The target is UPF0235 protein DRN01_01030 from Thermoplasmata, possibly a single domain of it.

Target sequence: MTNVDDSIGESMEGVTLKIHVSTNSKKNLFPAGYDEWRKSIEIHVTQPPQDNKANKEIIQIISNFFNTKTENVKIISGKSSREKRIMVLSMSKKEVIDKLRGAFDELQ

Starting nanobody binder, numbered sequentially along its chain: QVQLVESGGGLVQAGGSLRLSCAASGSTGDIVFMGWYRQAPGKQREVVATSFDDGFLLYADSVKGRFTISRDNDKNTVDLQMNNLKPEDTADYYCRALFPRGGGGLDDYWGQGTQVTVSS

Folding the sequences together gives this model.
Amino acid sequence: MTNVDDSIGESMEGVTLKIHVSTNSKKNLFPAGYDEWRKSIEIHVTQPPQDNKANKEIIQIISNFFNTKTENVKIISGKSSREKRIMVLSMSKKEVIDKLRGAFDELQ
Amino acid sequence: QVQLVESGGGLVQAGGSLRLSCAASGSTGDIVFMGWYRQAPGKQREVVATSFDDGFLLYADSVKGRFTISRDNDKNTVDLQMNNLKPEDTADYYCRALFPRGGGGLDDYWGQGTQVTVSS
């Protein structure tokens, strides 16, 4: 049913998100969908993957979505991979799920 | 196998200082973050301070201005300088280290803990 929970982990520092990145997209979009097979939240970024450009854009997109500072958004795994794990500091799992569900509803 | 070894705990009077140290041995990769956590009797474990690999430092509000975390990436050590200690800082203090794994995974290691007791 609500499979987004499978992409979200709890930590004492905040919440972790499993994401799958598409670079060189027409526009930035987060969430851009949910991959049931990878159990990952999709994100589209306009920047190319090279020179850490996509990673910087990912941090800005996610921080804006959660209305938090960029320093509170960390790539904790997969810095060189399209499959990444992101930590968002100082948020609860409930807050994160509620915002993501709201955003997924708007994609329909 | 990674092992975390804490040291520096003990008994100290209020207003005093202690320095905790943690060393990660057996590591073959880069550490995402290292940090200090504590658990007082009857309470849940809480974050005290965390040092991230990008240099960002996170502190619990209750320790800001009194505690300083420092990290040596070459030695894979993290220290916690605790100044102006208060009885409410009494707890078991635990070191934690988080390593990246392929495929977006993470390996999470905890030390055995070191006791800090602050007498009034």
């Amino acid at each position: 049913m609500t499979n987004v929970d499978d992409s979200i982990g709890e930590s004492m520092e905040g919440v972790t998100l499993k994401i799958h990145v598409s670079t060189n997209s027409k526009k930035n979009l987060f969430p851009a969908g949910y991959d049931e097979w990878r159990k990952s939240i999709e994100i589209h970024v306009t920047q190319p993957p090279q020179d850490n450009k996509a990673n910087k854009e990912i941090i800005q997109i996610i921080s804006n979505f959660f209305n938090t500072k960029t320093e509170n958004v960390k790539i904790i795994s997969g810095k060189s991979s399209r499959e990444k794990r992101i930590m968002v500091l100082s948020m609860s799992k409930k807050e994160v799920i509620d915002k993501l569900r709201g955003a997924f509803d708007e994609l329909q | 196998q990674v092992q975390l070894v804490e040291s520096g705990g003990g008994l100290v009077q209020a207003g005093g200082s202690l320095r905790l140290s943690c060393a990660a041995s057996g590591s073959t990769g880069d550490i995402v973050f290292m940090g200090w956590y504590r658990q007082a009797p009857g309470k849940q474990r809480e974050v005290v301070a965390t040092s991230f690999d990008d240099g960002f430092l996170l502190y619990a509000d209750s320790v800001k201005g009194r505690f300083t975390i420092s990290r040596d990436n070459d030695k894979n050590t993290v220290d916690l300088q605790m100044n102006n200690l208060k009885p409410e800082d009494t707890a078991d203090y635990y070191c934690r280290a988080l390593f990246p794994r392929g495929g977006g995974g993470l390996d999470d290691y905890w030390g055995q803990g070191t006791q800090v007791t602050v007498s009034s």

Every structure and outcome here comes from computation, and none from a laboratory measurement.

What happens when the binder's CDR3 takes the replacement L to I at position 98?

Prediction: The mutant binds more tightly in the model and becomes the template. Neither side chain keeps a steady hold on the target, so any effect is probably indirect. Elsewhere, binder T50 gains a hydrogen bond to target E13 and CDR3 picks up target S77 and K18 contacts, while binder F52 leaves target L89.

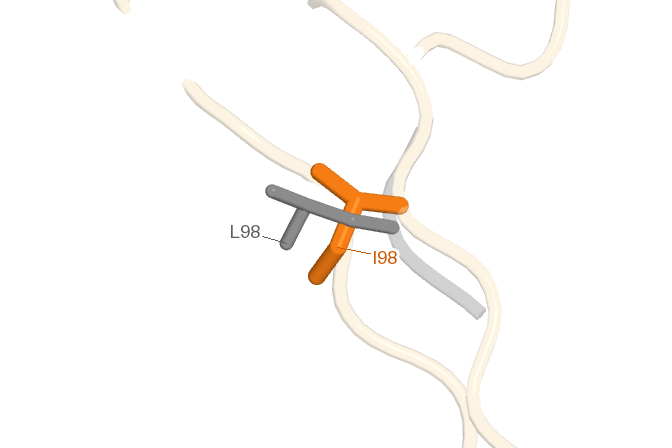
L to I at position 98, with no target residue near enough to draw; close-ups show old side chains in gray, new ones in orange and target residues in blue. Here and below, any dashes link polar atoms that lie close in one sampled model; some don't hold up in repeat predictions, and the text doesn't count them.

How does L to Y at position 106, also in CDR3, compare?

Prediction: Affinity is expected to stay about level, and the template keeps L106. Both side chains rest against target I76 and R85, so the aromatic ring appears to do much the same job as leucine.

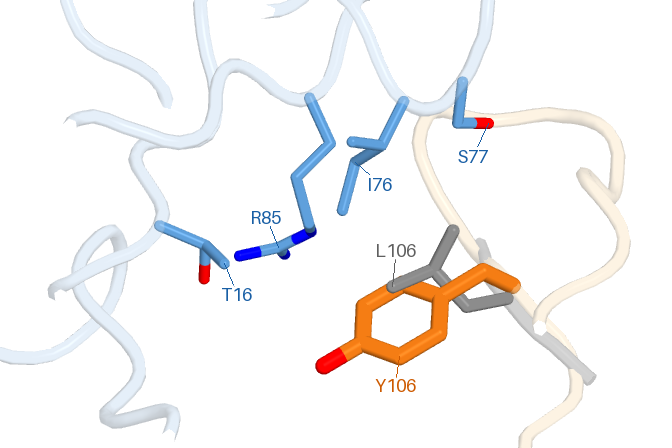
L to Y at position 106, with target T16, I76, S77 and R85.

What follows from F to L at position 33, in CDR1?

Prediction: This replacement is expected to enhance affinity and is carried forward. F33 lies against target E13 and M87, whereas L33 only grazes them. Binder T50 now settles against E13, so the smaller side chain may give its neighbors room to fit.

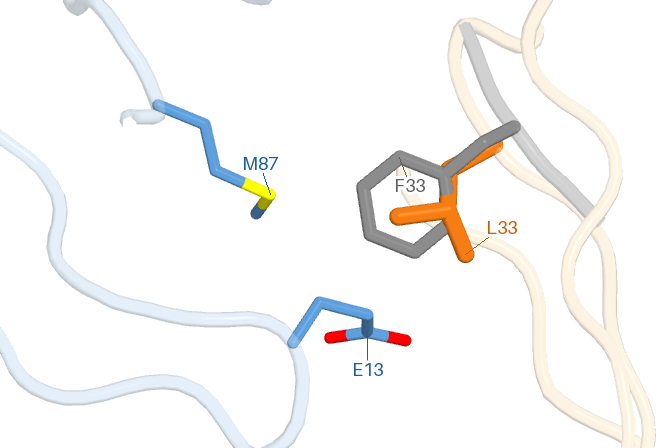
F to L at position 33, with target E13 and M87.

And G to Y at position 105, in CDR3?

Prediction: The mutant is predicted to bind about as well, and the template stands. Tyrosine preserves the backbone hydrogen bond to target S77 and adds contact with target K18, to no evident benefit.

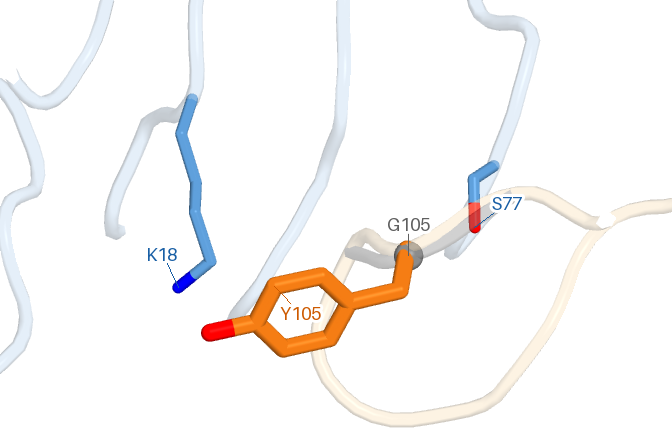
G to Y at position 105, with target K18 and S77.

What does V in place of F do, in the CDR2 replacement F to V at position 52?

Prediction: The mutant is predicted to bind more weakly, so F52 stays. In the current template the ring spans target K74, M87 and L89, while valine reaches only K74. Leaving that hydrophobic strand surface less covered probably accounts for the cost, and binder T50 also loses its hydrogen bond to target E13.

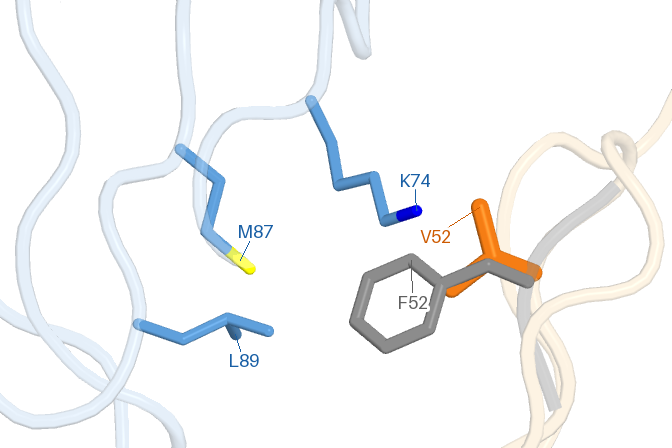
F to V at position 52, with target K74, M87 and L89.

How does the binder respond to L to E at position 106?

Prediction: The replacement is expected to reduce affinity and is dropped. Glutamate forms a salt bridge with target R85 but gives up leucine's packing against I76 and R85, and the backbone hydrogen bonds of CDR3 rearrange. Nonpolar contact seems to be worth more here than a charge pair.

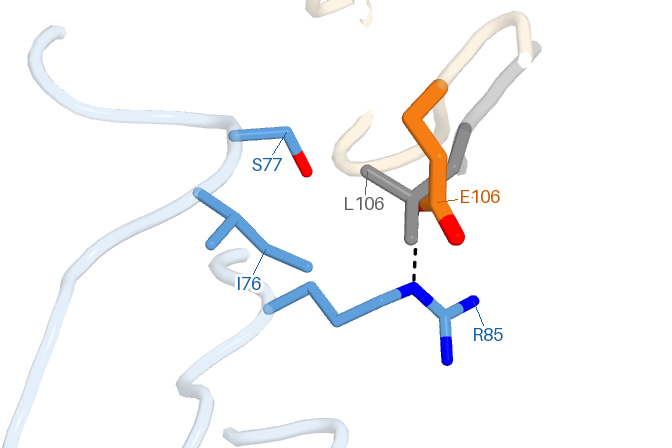
L to E at position 106, with target I76, S77 and R85.

What if V to L at position 32, F to N at position 52, L to N at position 58 and G to K at position 103 come together?

Prediction: By the model, this mutant is far less likely to bind, and it is discarded. The original residues meet target I76, the K74/M87/L89 patch, E13 and K18, respectively. The mutant cannot be placed reliably, so its contacts are unknown. Swapping hydrophobic side chains for asparagine is a plausible cause, but no replacement can be singled out.

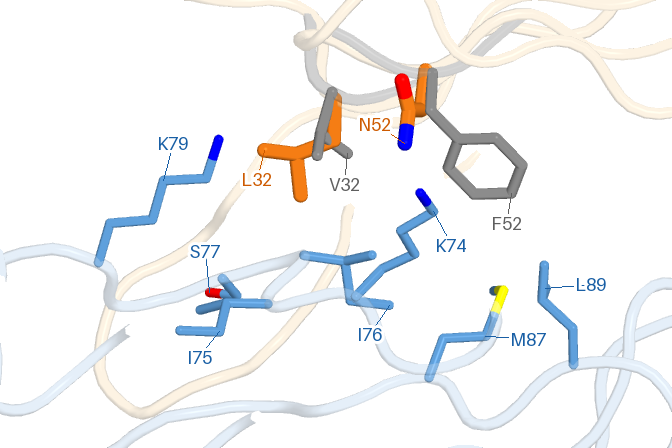
F to N at position 52 and V to L at position 32, laid onto the template's pose, with target K74, I76, M87, L89 and their neighbors.

Does R to K at position 101, in CDR3, make a difference?

Prediction: Expected affinity hardly moves, and R101 remains. Either residue hydrogen-bonds to target S77 through its backbone, which both amino acids share.

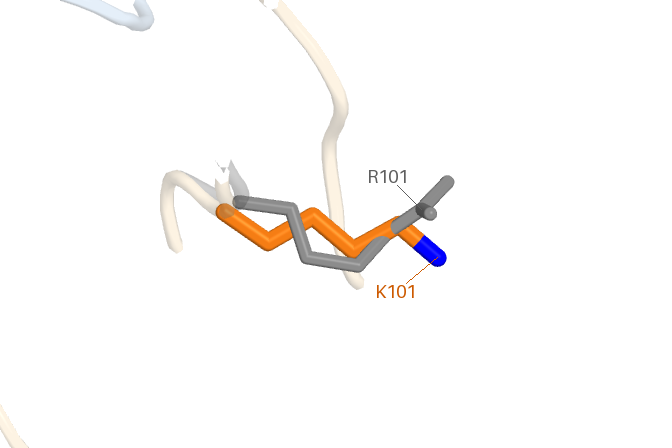
R to K at position 101, with no target residue near enough to draw.

What about L to P at position 106?

Prediction: The mutant is predicted to bind far worse and is set aside. Proline loses the hold on target I76 and R85. Binder P100 and R101 also let go of target S77, and R101 ends up near the like charge of R85. Proline's constrained backbone may distort the whole loop.

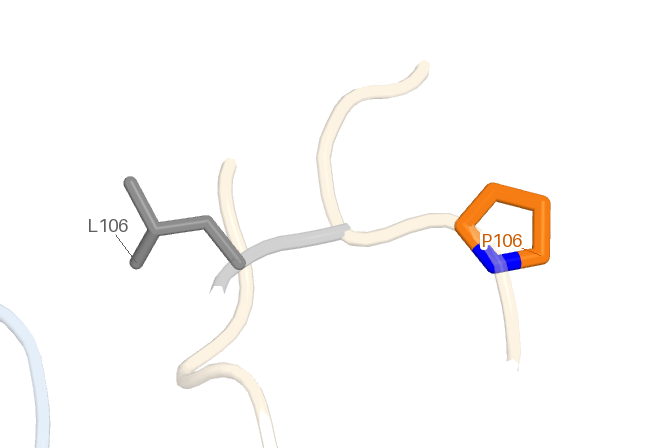
L to P at position 106, with the old binder laid onto the new pose and no target residue near enough to draw.

How do V to A at position 32, G to Y at position 105, L to Y at position 106 and D to E at position 108 act in combination?

Prediction: The mutant is predicted to bind better, and all four replacements enter the template. A32 still touches target I76, Y105 adds K18, Y106 keeps I76 and R85, and position 108 stays without a lasting contact. Binder R96 newly reaches target S11 and M12. Each tyrosine was neutral alone, so the gain may come from the other replacements or from the combination.

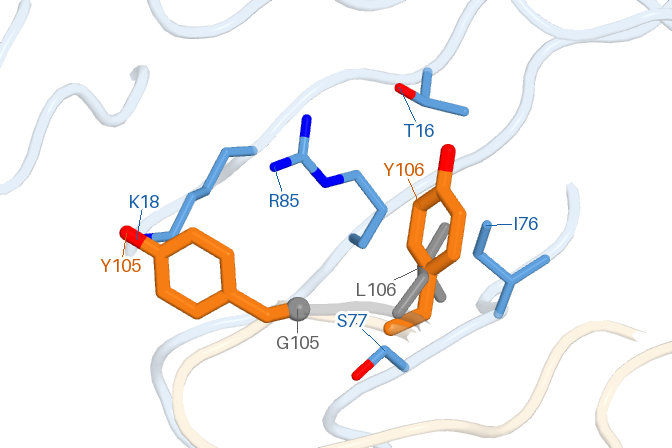
L to Y at position 106 and G to Y at position 105, with target T16, K18, I76, S77 and R85.

What comes of G to L at position 104, in CDR3?

Prediction: Modelled affinity is essentially unchanged, so G104 stays. Leucine retains the backbone hydrogen bond to target R85 and leans on K18, E83 and K84. Binder Y105 loses K18, however, so the loop may simply be trading contacts.

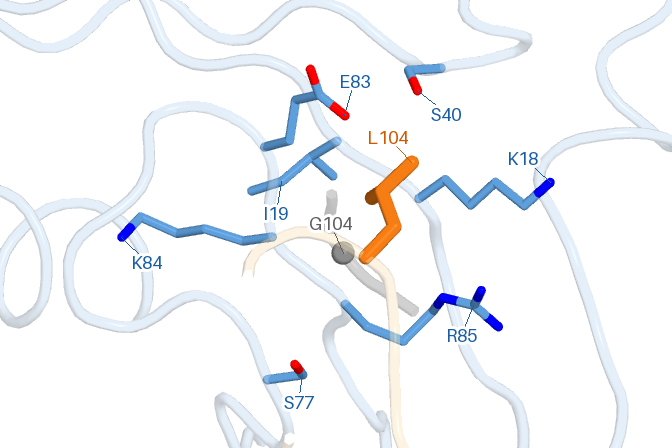
G to L at position 104, with target K18, E83, K84, R85 and nearby residues.

Where do T to I at position 50, F to Y at position 52, F to E at position 56 and R to T at position 101 lead?

Prediction: Together they are expected to reduce affinity sharply, and none is kept. I50 cannot make threonine's hydrogen bond to target E13, against which binder Y37, V47 and L58 also stop packing. Y52 loses target M87 and L89, E56 loses L89, and T101 merely brushes S77. Both the E13 site and the hydrophobic patch suffer, though the blame cannot be divided.

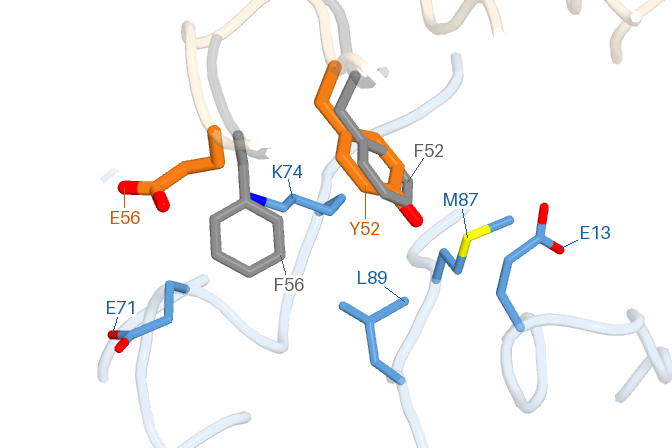
F to Y at position 52 and F to E at position 56, with target E13, E71, K74, M87 and L89.

How does the design fare with A to L at position 32, P to W at position 100, R to K at position 101 and G to Q at position 104?

Prediction: The model makes it much less likely to bind, and the template holds. L32 keeps target I76, and W100 spreads from S77 onto I76 and K79. Yet the backbone hydrogen bonds from binder positions 101 and 105 to S77, and from 104 to R85, disappear. Added bulk may displace the loop; the lysine, neutral alone earlier, is a less likely cause.

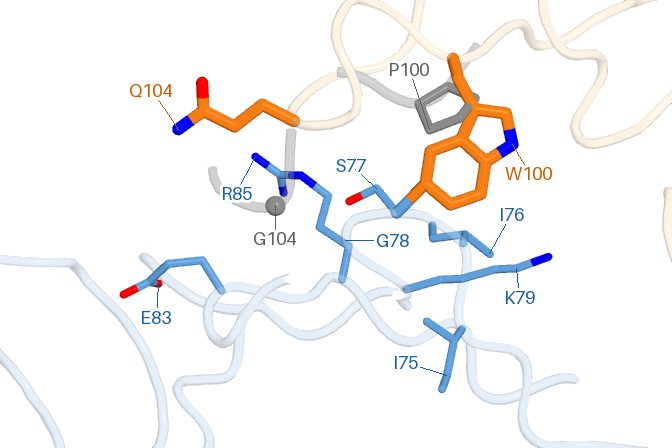
P to W at position 100 and G to Q at position 104, with target I76, S77, K79, R85 and nearby residues.

What is the effect of G to K at position 103, in CDR3?

Prediction: The mutant is predicted to bind about equally well and is not adopted. Like glycine, lysine only skims target K18 and E83, along with S81, and it forms no salt bridge. Binder G104 gains a backbone hydrogen bond with E83 as R101 loses its bond to S77, perhaps an even exchange.

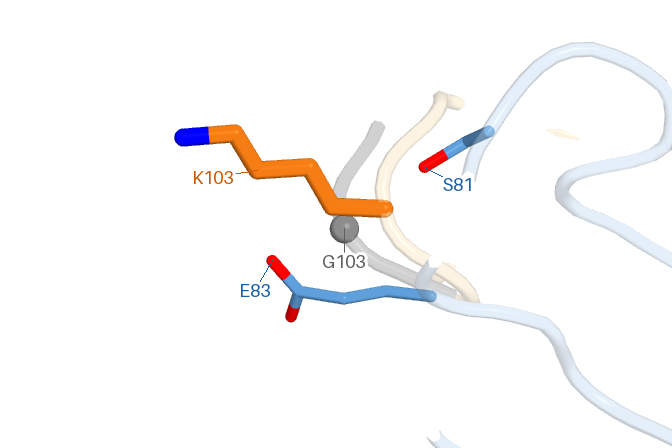
G to K at position 103, with target S81 and E83.

What happens with A to I at position 32, R to V at position 96, G to R at position 103 and G to D at position 104?

Prediction: This mutant is predicted to bind much more weakly and is left behind. I32 keeps target I76, R103 adds backbone hydrogen bonds to S77 and G78, and D104 pairs with K18 but sits near the negative E83. V96 abandons arginine's salt bridge to target E13 and its contacts with S11 and M12. That loss is a reasonable suspect, though it is not tested alone.

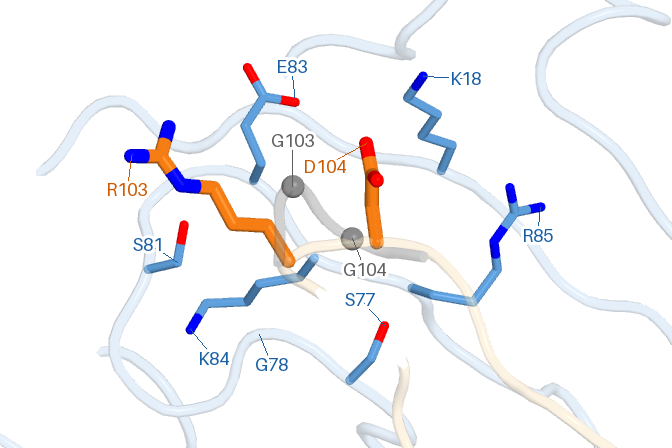
G to D at position 104 and G to R at position 103, with target K18, S77, G78, E83, R85 and nearby residues.

How does G to Y at position 104 turn out?

Prediction: No real change in affinity is expected, and glycine remains. Tyrosine keeps the backbone bond to target R85, lies against K18, E83 and K84, and hydrogen-bonds to S40. As with leucine here, binder Y105 loses K18 and R101 loses S77, which may offset the additions.

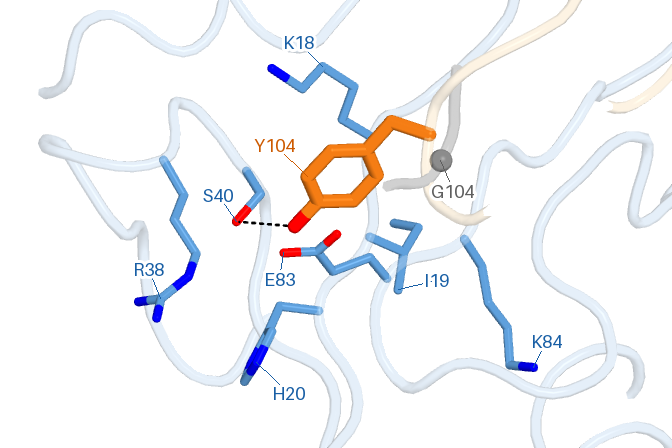
G to Y at position 104, with target K18, S40, E83, K84 and nearby residues.

What does the reversal Y to G at position 105 do?

Prediction: The mutant is about as likely to bind, by the model, and the template keeps Y105. Contact with target K18 goes, while the backbone hydrogen bond to S77 survives. The ring therefore seems dispensable.

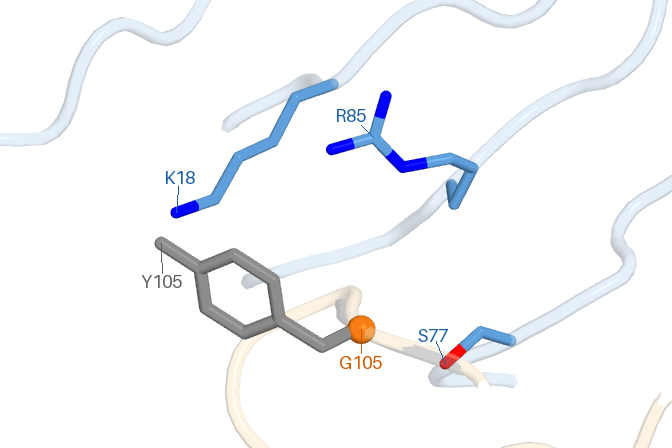
Y to G at position 105, with target K18, S77 and R85.

What results from L to W at position 33, D to E at position 53, F to K at position 56 and G to N at position 104?

Prediction: A large drop in affinity is expected, and the template is retained. The binder shifts on the target: W33 meets I76 instead of M87, E53 lacks the salt bridge to K79, and K56 leaves E71, K74 and L89. N104 finds new partners around target D6 to I8 and T16, which apparently do not compensate. Which replacement drives the shift is unresolved.

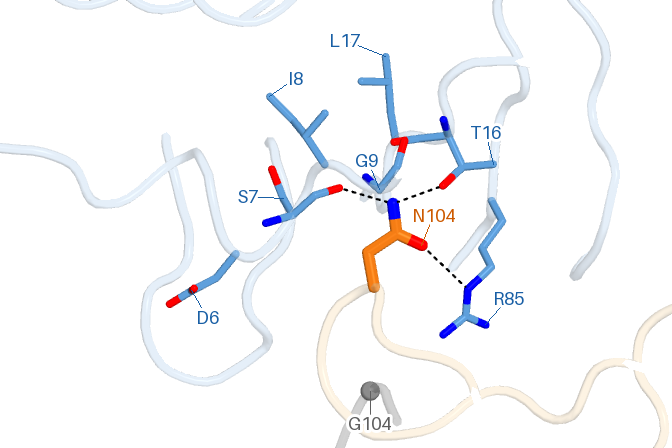
G to N at position 104, with the old binder laid onto the new pose, beside target D6, S7, I8, T16, R85 and nearby residues.

And how does Y to V at position 106 compare?

Prediction: Computed affinity stays much the same, so Y106 remains. Valine also sits against target I76 and R85, suggesting that a modest nonpolar side chain suffices.

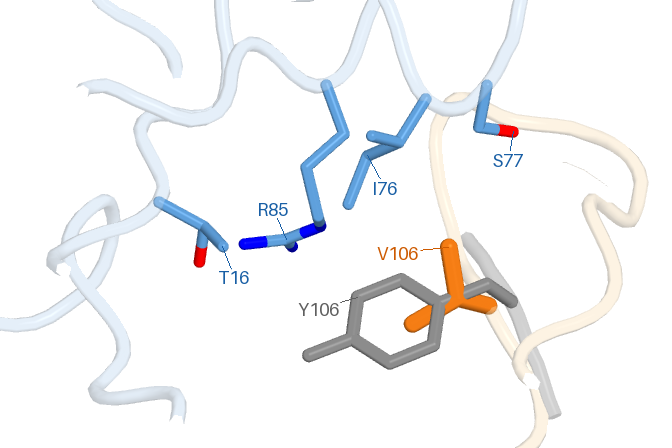
Y to V at position 106, with target T16, I76, S77 and R85.

The best design is the standing template, with A32, L33, I98, Y105, Y106 and E108. It has a confidently modelled interface and is predicted to bind far more tightly than the starting nanobody.

Final sequence: QVQLVESGGGLVQAGGSLRLSCAASGSTGDIALMGWYRQAPGKQREVVATSFDDGFLLYADSVKGRFTISRDNDKNTVDLQMNNLKPEDTADYYCRAIFPRGGGYYDEYWGQGTQVTVSS

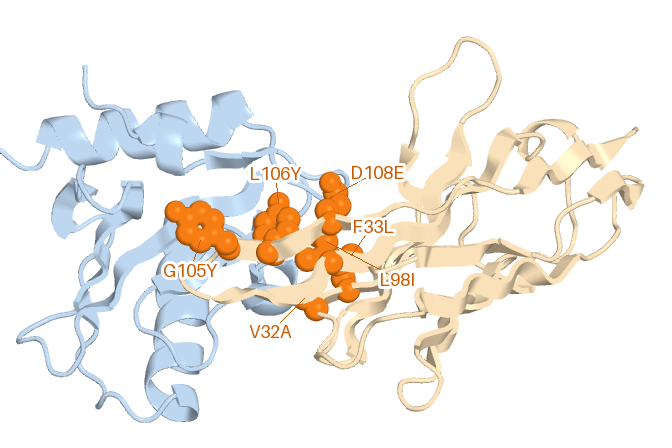
The whole final complex, with the target pale blue, the binder pale orange and side chains that differ from the start as orange spheres.

Against this target, the predictions favor nonpolar cover on the strands. Binder F52 spans target K74, M87 and L89, and does better than valine, with F56 alongside. Binder position 106 needs a side chain that can lie against target I76 and R85: leucine, tyrosine or valine serves, while glutamate and proline are best avoided. Leucine is preferred to phenylalanine at binder position 33, and isoleucine to leucine at 98. A32 and E108 belong to a favorable combination, but their individual value is unknown.

The favored designs also surround target M12 and E13, with binder R96 supplying a salt bridge and Y37 and T50 supplying hydrogen bonds, while binder D53 and D54 pair with target K79 and K74. These roles rest on modelled contacts and combined replacements rather than isolated tests. CDR3 holds target S77 and R85 largely through its backbone, and the larger side chains tried singly at positions 103 to 105 bring no predicted gain. Avoid combinations that strip the E13 contacts, uncover the hydrophobic patch or pull that backbone away from the target.